The target is a HipA N-terminal subdomain 1 domain-containing protein from Siphonobacter, possibly just one domain of it: METYQTLAPAYVELLTKAVGHKNKLEYFNEYREYKATGAPFKGLLKNETGEFLELATGVQIPLSQIISLNNVFFPGYEDYEEVLGMRCSR

The starting design is a 93-residue minibinder: SSYADLSPEERRFLREFIEFLARNLKRYEREAARVAREARSRREVLKRIVRIVKRAKQEFMGDRPYSEELEQLARNALLYLFERLLAVVKANQ

Computed backbone of the complex, before any changes:
């Protein structure tokens, strides 16, 4: 995955506008494990290590590790939708 | 997540997945290496790798449904394979 140190403004806007709303977020944690959460967003933050989405739970997610927000897939993860949509039942 | 935190059903799922990979992963990796040689674009690579993962899911699960408790674990397993095969492509370019 090519790094996009700065997420395109449209995606930053999606994250910003999602603060205060009910959301479905899919992301990779620090162990590269897939997680899905409905936790509310606290906001975006920047520090010397990068840009993060902060959840109300205190979890901080690097913007590059966000897979999808409300079924909108983020840059670098567009083809992950098909993998995440696979089911064992017919 | 820790193996100790998994239910007996989740532990059985992971053991079966690991055994499945032990039998089949080299074949999938050879297929991914071929994708690396033949594909003309990143879009084609991704589509062809997804196709391999779809086949692997069918071979591993068949028509057997899995419970809601296993859904996230199954997604992790399929994403692991997907990213493993993308890494093979990167190594062969």
């Amino acid at each position: 995955m090519e790094t996009y140190q700065t997420l395109a403004p449209a995606y930053v806007e999606l994250l910003t506008k999602a603060v205060g709303h009910k959301n479905k977020l899919e992301y990779f944690n620090e162990y590269r494990e897939y997680k899905a959460t409905g936790a509310p967003f606290k906001g975006l933050l920047k520090n010397e290590t990068g840009e993060f989405l902060e959840l109300a739970t205190g979890v901080q997610i690097p913007l590059s590790q966000i897979i999808s927000l409300n079924n909108v897939f983020f840059p670098g993860y567009e083809d992950y939708e098909e993998v995440l949509g696979m089911r064992c039942s017919r | 997540s820790s193996y100790a935190d998994l239910s007996p059903e989740e532990r059985r799922f992971l053991r079966e997945f690991i055994e499945f990979l032990a039998r089949n992963l080299k074949r999938y990796e050879r297929e991914a290496a071929r994708v690396a040689r033949e594909a003309r674009s990143r879009r084609e690579v991704l589509k062809r790798i997804v196709r391999i993962v779809k086949r692997a899911k069918q071979e591993f699960m068949g028509d057997r449904p899995y419970s809601e408790e296993l859904e996230q674990l199954a997604r992790n397993a399929l994403l692991y394979l997907f990213e493993r095969l993308l890494a093979v492509v990167k190594a062969n370019q």

The site on the target combines a hydrophobic patch (F28, Y34, Y80, V83 and L84) with a loop running from M86 to R90, and has charged residues such as R32, D79 and E82 around it. The binder's third helix covers the patch, while its second helix runs past target D79 and E82 to the loop. Each variant is compared with the baseline, the best design up to that point. All structures here are computed, and every gain, loss or tie is an estimate rather than a measurement.

With F82P, the modelled interface deteriorates sharply. Binder F82 sits in helix 3 against target Y80 and V83, and with proline there the binder has no reliable placement. Proline removes the aromatic ring and lacks the backbone NH a helix needs, so both packing and helix shape probably suffer.

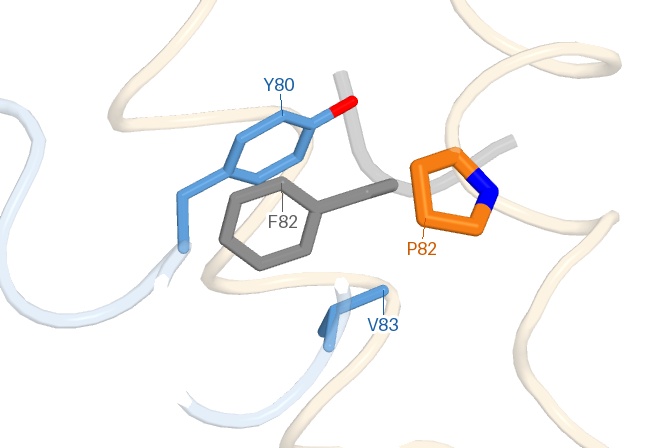
F82P beside target Y80 and V83, with the old side chain in gray, the new one in orange and target residues in blue. Throughout, dashed lines are the polar contacts of just the one model drawn; a bond that most other predictions lack is treated as absent in the text.

Y66K leaves predicted binding about the same. This binder loop residue trades contact with target C88 for contact with S89. Elsewhere, binder N76 reaches target E33, and binder R75 loses its hydrogen bond to the backbone of target L84. The tyrosine ring seems dispensable, but the starting design remains the baseline.

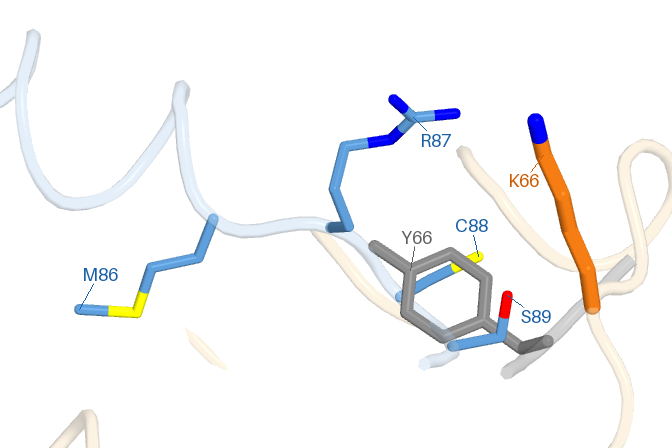
Y66K with target M86, R87, C88 and S89.

Y66N/Q72E/F82I is a poorer predicted binder. N66 lets go of target C88, E72 only grazes target Y34 and A36 where glutamine rested on Y34, and I82 keeps target Y80 but loses V83. The binder also shifts, gaining a salt bridge from its K47 to target D79 while its V53 and K54 leave target M86. Thinner hydrophobic packing is a plausible cause, though no single swap can be blamed.

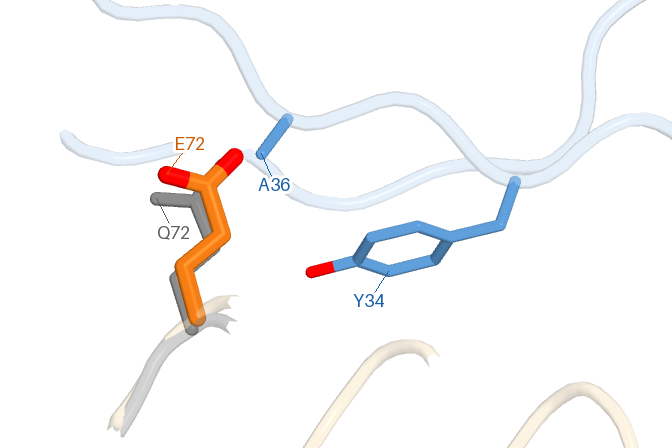
Q72E near target Y34 and A36, with the old binder laid onto the new pose.

Q58D/Y66W/L79V ties with the baseline in silico. Binder position 58 makes no lasting contact before or after, and W66 meets target C88 as tyrosine did. Binder L79 sits at the center of the hydrophobic patch, where the shorter valine keeps target F28, Y80 and L84 but loses Y34 and V83. New contacts from binder Q72 to target K35 and binder F82 to target D79 may compensate.

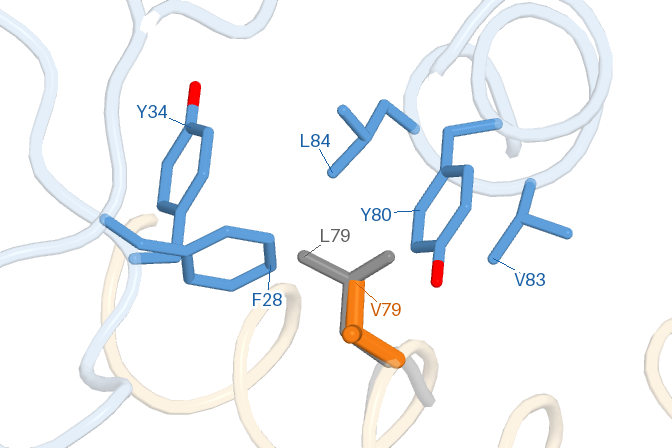
L79V among target F28, Y34, Y80, V83 and L84.

L79I makes little difference to the modelled interface. Isoleucine keeps the same target partners as valine, while small adjustments elsewhere bring binder P65 against target R90 and take binder Y66 off target C88. The patch appears to accept several branched hydrophobic side chains here.

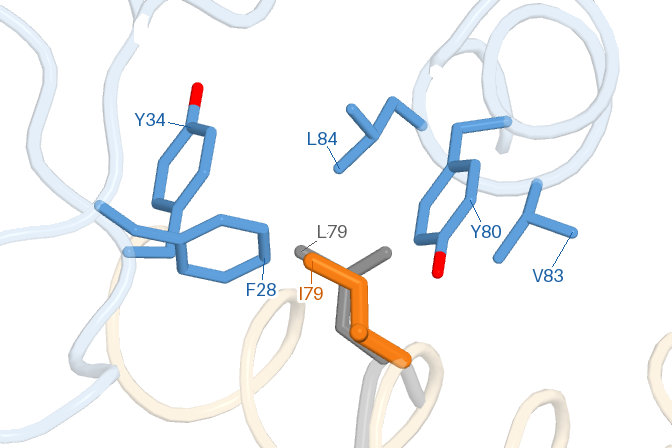
L79I among target F28, Y34, Y80, V83 and L84.

L46I/M61F/L86I is predicted to weaken binding. I46 still lies against target D79, but F61 loses methionine's contact with target C88, and I86 gives up a faint touch on target Y80. Binder Q72 also leaves target Y34. All three swaps stay hydrophobic, which suggests that the trouble lies in side-chain shape.

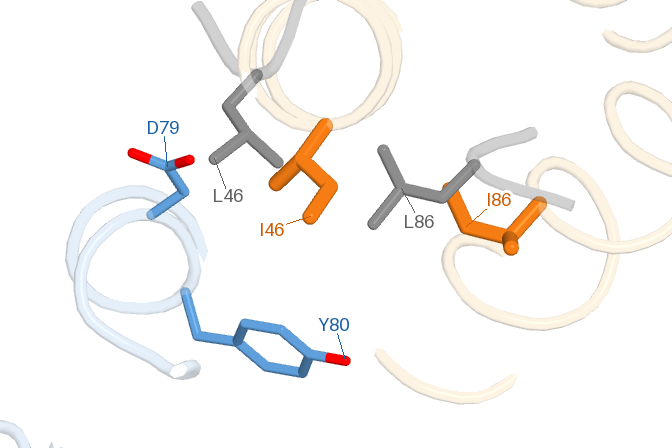
L46I and L86I with target D79 and Y80.

Y66H performs on a par with the baseline in silico. Histidine preserves the contact with target C88, and binder Q72 and N76 pick up target K35 and E33, respectively. Added contacts do not necessarily make a better design.

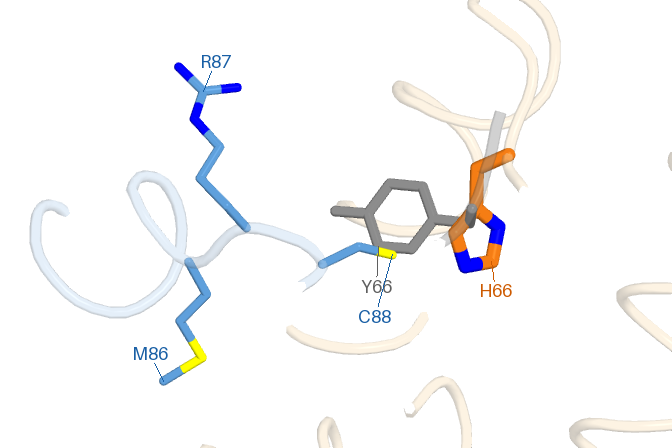
Y66H beside target M86, R87 and C88.

With K57Y, the modelled interface improves, and this variant becomes the baseline. The helix 2 lysine donated a hydrogen bond to the backbone of target R87, whereas tyrosine lies against target C88. The pose shifts, bringing binder V50 onto target V83 and M86 at the cost of some contacts, including binder R75's hydrogen bond to target L84. The broad ring may suit the loop better, or the benefit may come from the reseating as a whole.

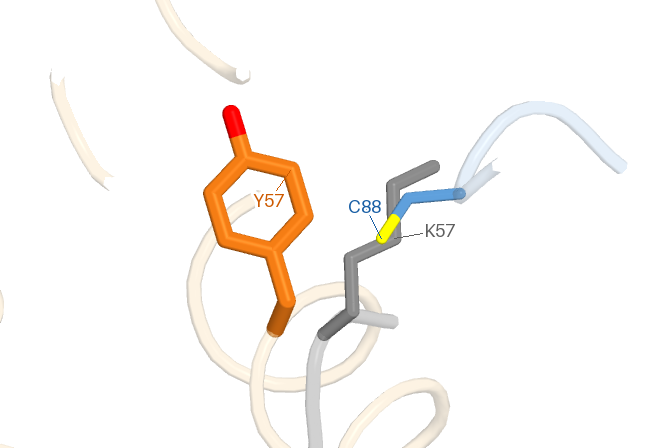
K57Y and target C88, with the old binder laid onto the new pose.

R75M underperforms the new baseline in silico. Methionine in helix 3 keeps arginine's contact with target Y34 and adds L84, which looks harmless locally. Over in helix 2, however, binder V53 loses target M86, and binder K54 loses its current contacts with the target R87 backbone and C88. Those more distant losses may outweigh the added packing.

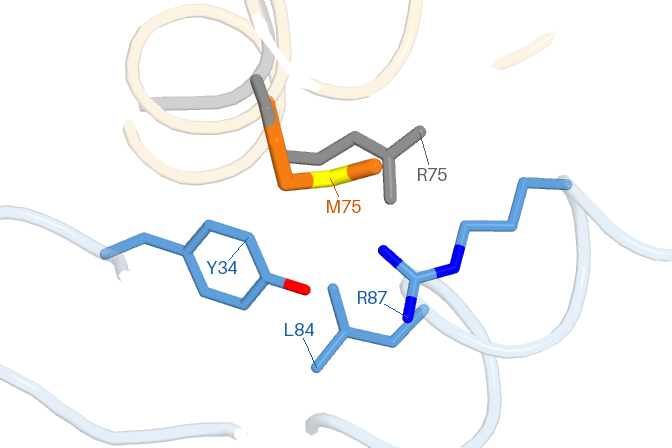
R75M with target Y34, L84 and R87.

S2K/L79M/E83F is a far poorer predicted binder, with no dependable docked structure. In the baseline, binder S2 only brushes target K35, binder L79 fills the patch, and binder E83 forms a salt bridge with target R32 and a hydrogen bond with target Y80. Phenylalanine can make neither polar interaction, so E83F is a reasonable suspect, although the swaps are not separated here.

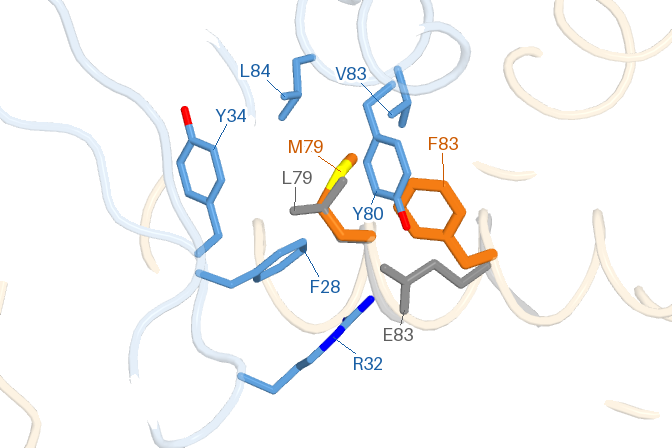
L79M and E83F laid onto the earlier design's pose, with target F28, R32, Y34, Y80, V83 and L84.

Y66V/L79K/F82E is predicted to weaken binding greatly, and no trustworthy pose emerges. Baseline Y66 touches target C88 and S89, while binder L79 and F82 cover the patch, with F82 also reaching target D79. Burying charges on that greasy surface is likely to be costly, and the new glutamate could also repel target D79.

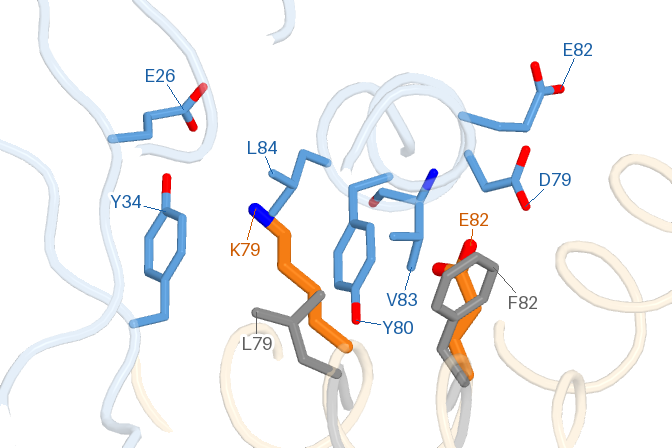
L79K and F82E laid onto the earlier design's pose, with target residues including Y34, D79, Y80, V83 and L84.

F82M underperforms by a wide margin in silico. The phenylalanine rested on target D79, Y80 and V83, and without it the binder finds no convincing position. Methionine is hydrophobic and comfortable in helices, so this result points to a need for the flat, rigid ring itself.

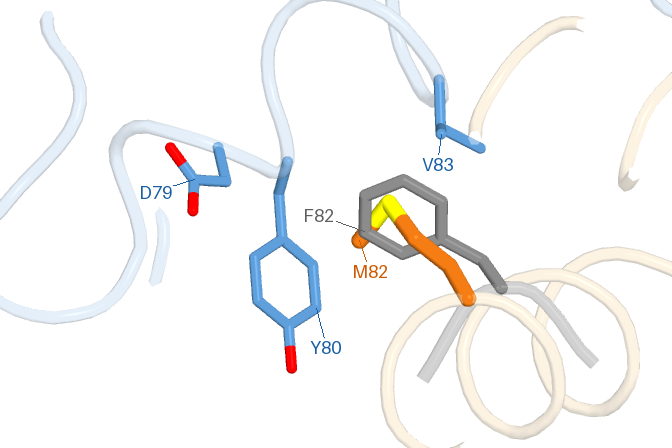
F82M beside target D79, Y80 and V83.

N76T is predicted to strengthen binding and joins K57Y in the baseline. Asparagine in helix 3 touched target E33 and Y34 and hydrogen-bonded to the Y34 backbone. Threonine keeps that bond with a more compact side chain. No new interaction appears, so the contacts alone do not explain the gain.

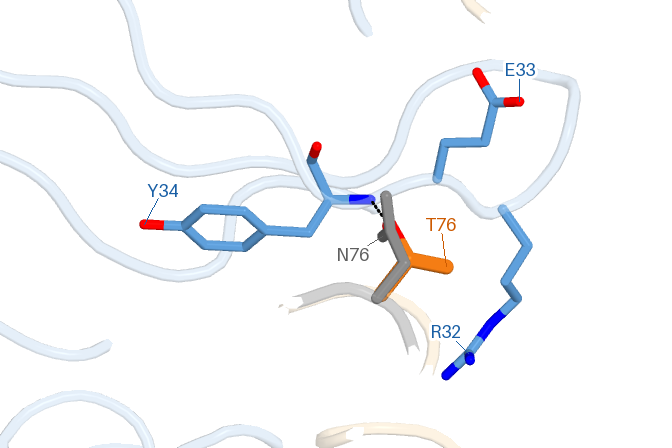
N76T with target R32, E33 and Y34.

K54A/L78R/F82Y outperforms the baseline in silico, and all three swaps are carried forward. A54 sits against target M86, where lysine reached R87 and C88. R78 retains leucine's contact with target M86 and adds hydrogen bonds to the backbone of target V83 and L84, plausibly because arginine suits the free carbonyls at a helix end. Y82 keeps a ring on target Y80 and V83.

Elsewhere, binder Q58 gains hydrogen bonds to target S89 and binder M61 meets target C88, while binder V50 leaves target V83 and M86, and binder Y66 leaves C88. The credit belongs to the swaps as a group.

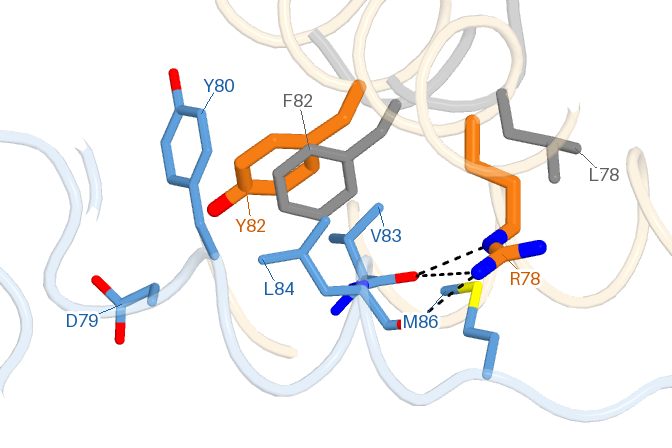
F82Y and L78R with target D79, Y80, V83, L84 and M86.

E71H makes the modelled interface deteriorate severely. Binder E71 scarcely reached target L84, whereas histidine hydrogen-bonds to the target M86 backbone and lies against R87. Other contacts form too, but hydrogen bonds from binder S2 to target E33 and binder Q58 to target S89 vanish, as does binder Q72's contact with target Y34. These trades do not readily account for so large a drop.

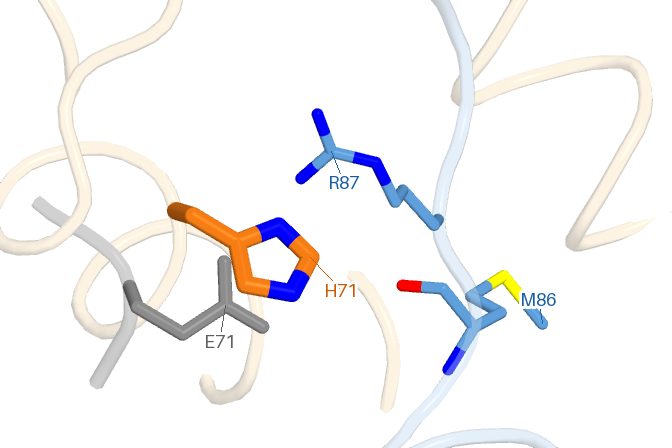
E71H near target M86 and R87, with the old binder laid onto the new pose.

E83K is a much poorer predicted binder and cannot be placed on the target with any certainty. Glutamate paired with target R32 and accepted a hydrogen bond from target Y80. Lysine would lose that arrangement and set a positive charge beside the arginine. As a lone swap, it is the clearest evidence that this position matters.

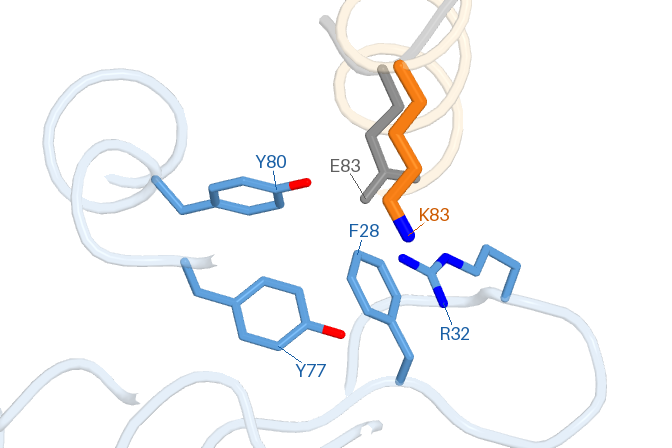
E83K laid onto the earlier design's pose, with target F28, R32, Y77 and Y80.

L46R/G62S/R78K underperforms in silico. R46 adds a salt bridge to target D79, but S62 loses glycine's backbone hydrogen bond to target R90. K78 bonds to the target backbone at M86 instead of V83 and L84, and binder R75 and T76 lose a hydrogen bond to target L84 and a contact with target E33, respectively. The new charge pair apparently cannot make up for the disturbed network.

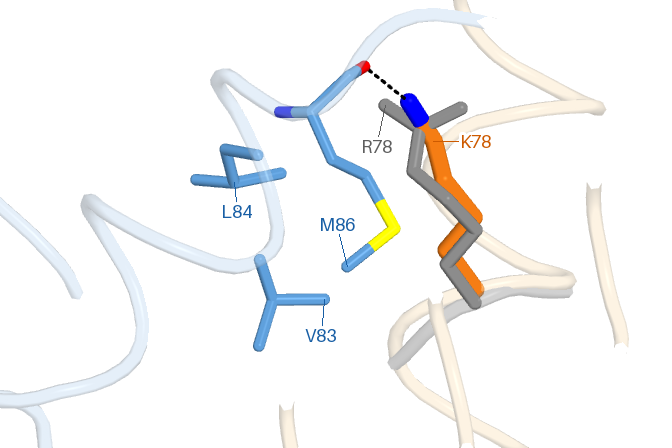
R78K with target V83, L84 and M86.

The best design overall carries K54A/K57Y/N76T/L78R/F82Y. It is a far better predicted binder than the start, and its interface is modelled with confidence.

Its sequence is: SSYADLSPEERRFLREFIEFLARNLKRYEREAARVAREARSRREVLKRIVRIVARAYQEFMGDRPYSEELEQLARTARLYLYERLLAVVKANQ

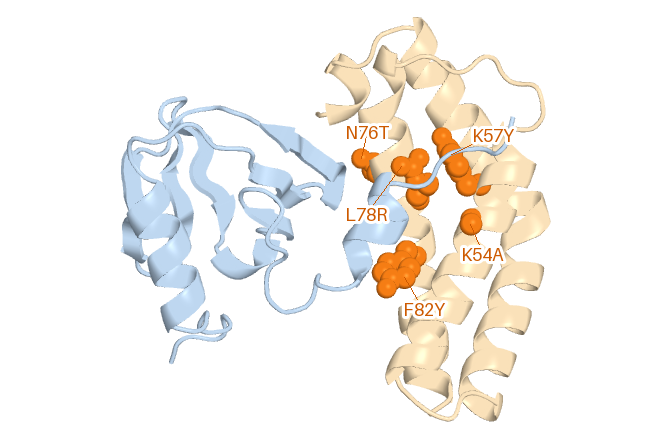
The whole final complex, with the target in pale blue, the binder in pale orange and side chains that differ from the start as orange spheres.

Against this target, the predictions favor a binder anchored by helix 3. Position 79 takes a branched hydrophobic residue for the patch around target F28, Y80 and L84. Position 82 takes an aromatic ring against target Y80 and V83, and position 83 a glutamate for target R32 and Y80. Around that core, the favored design hydrogen-bonds to the target backbone through R75, T76 and R78.

Along the target loop, the predictions favor hydrophobic contact from binder V53, A54 and M61, with polar links from Q58, G62 and D63. Tyrosine is preferred to lysine at binder position 57, although it is not among the final design's direct contacts, and position 66 tolerates varied side chains. The binder changes they argue against are proline or methionine at 82, charges facing the hydrophobic patch, a positive charge at 83, methionine at 75 and histidine at 71.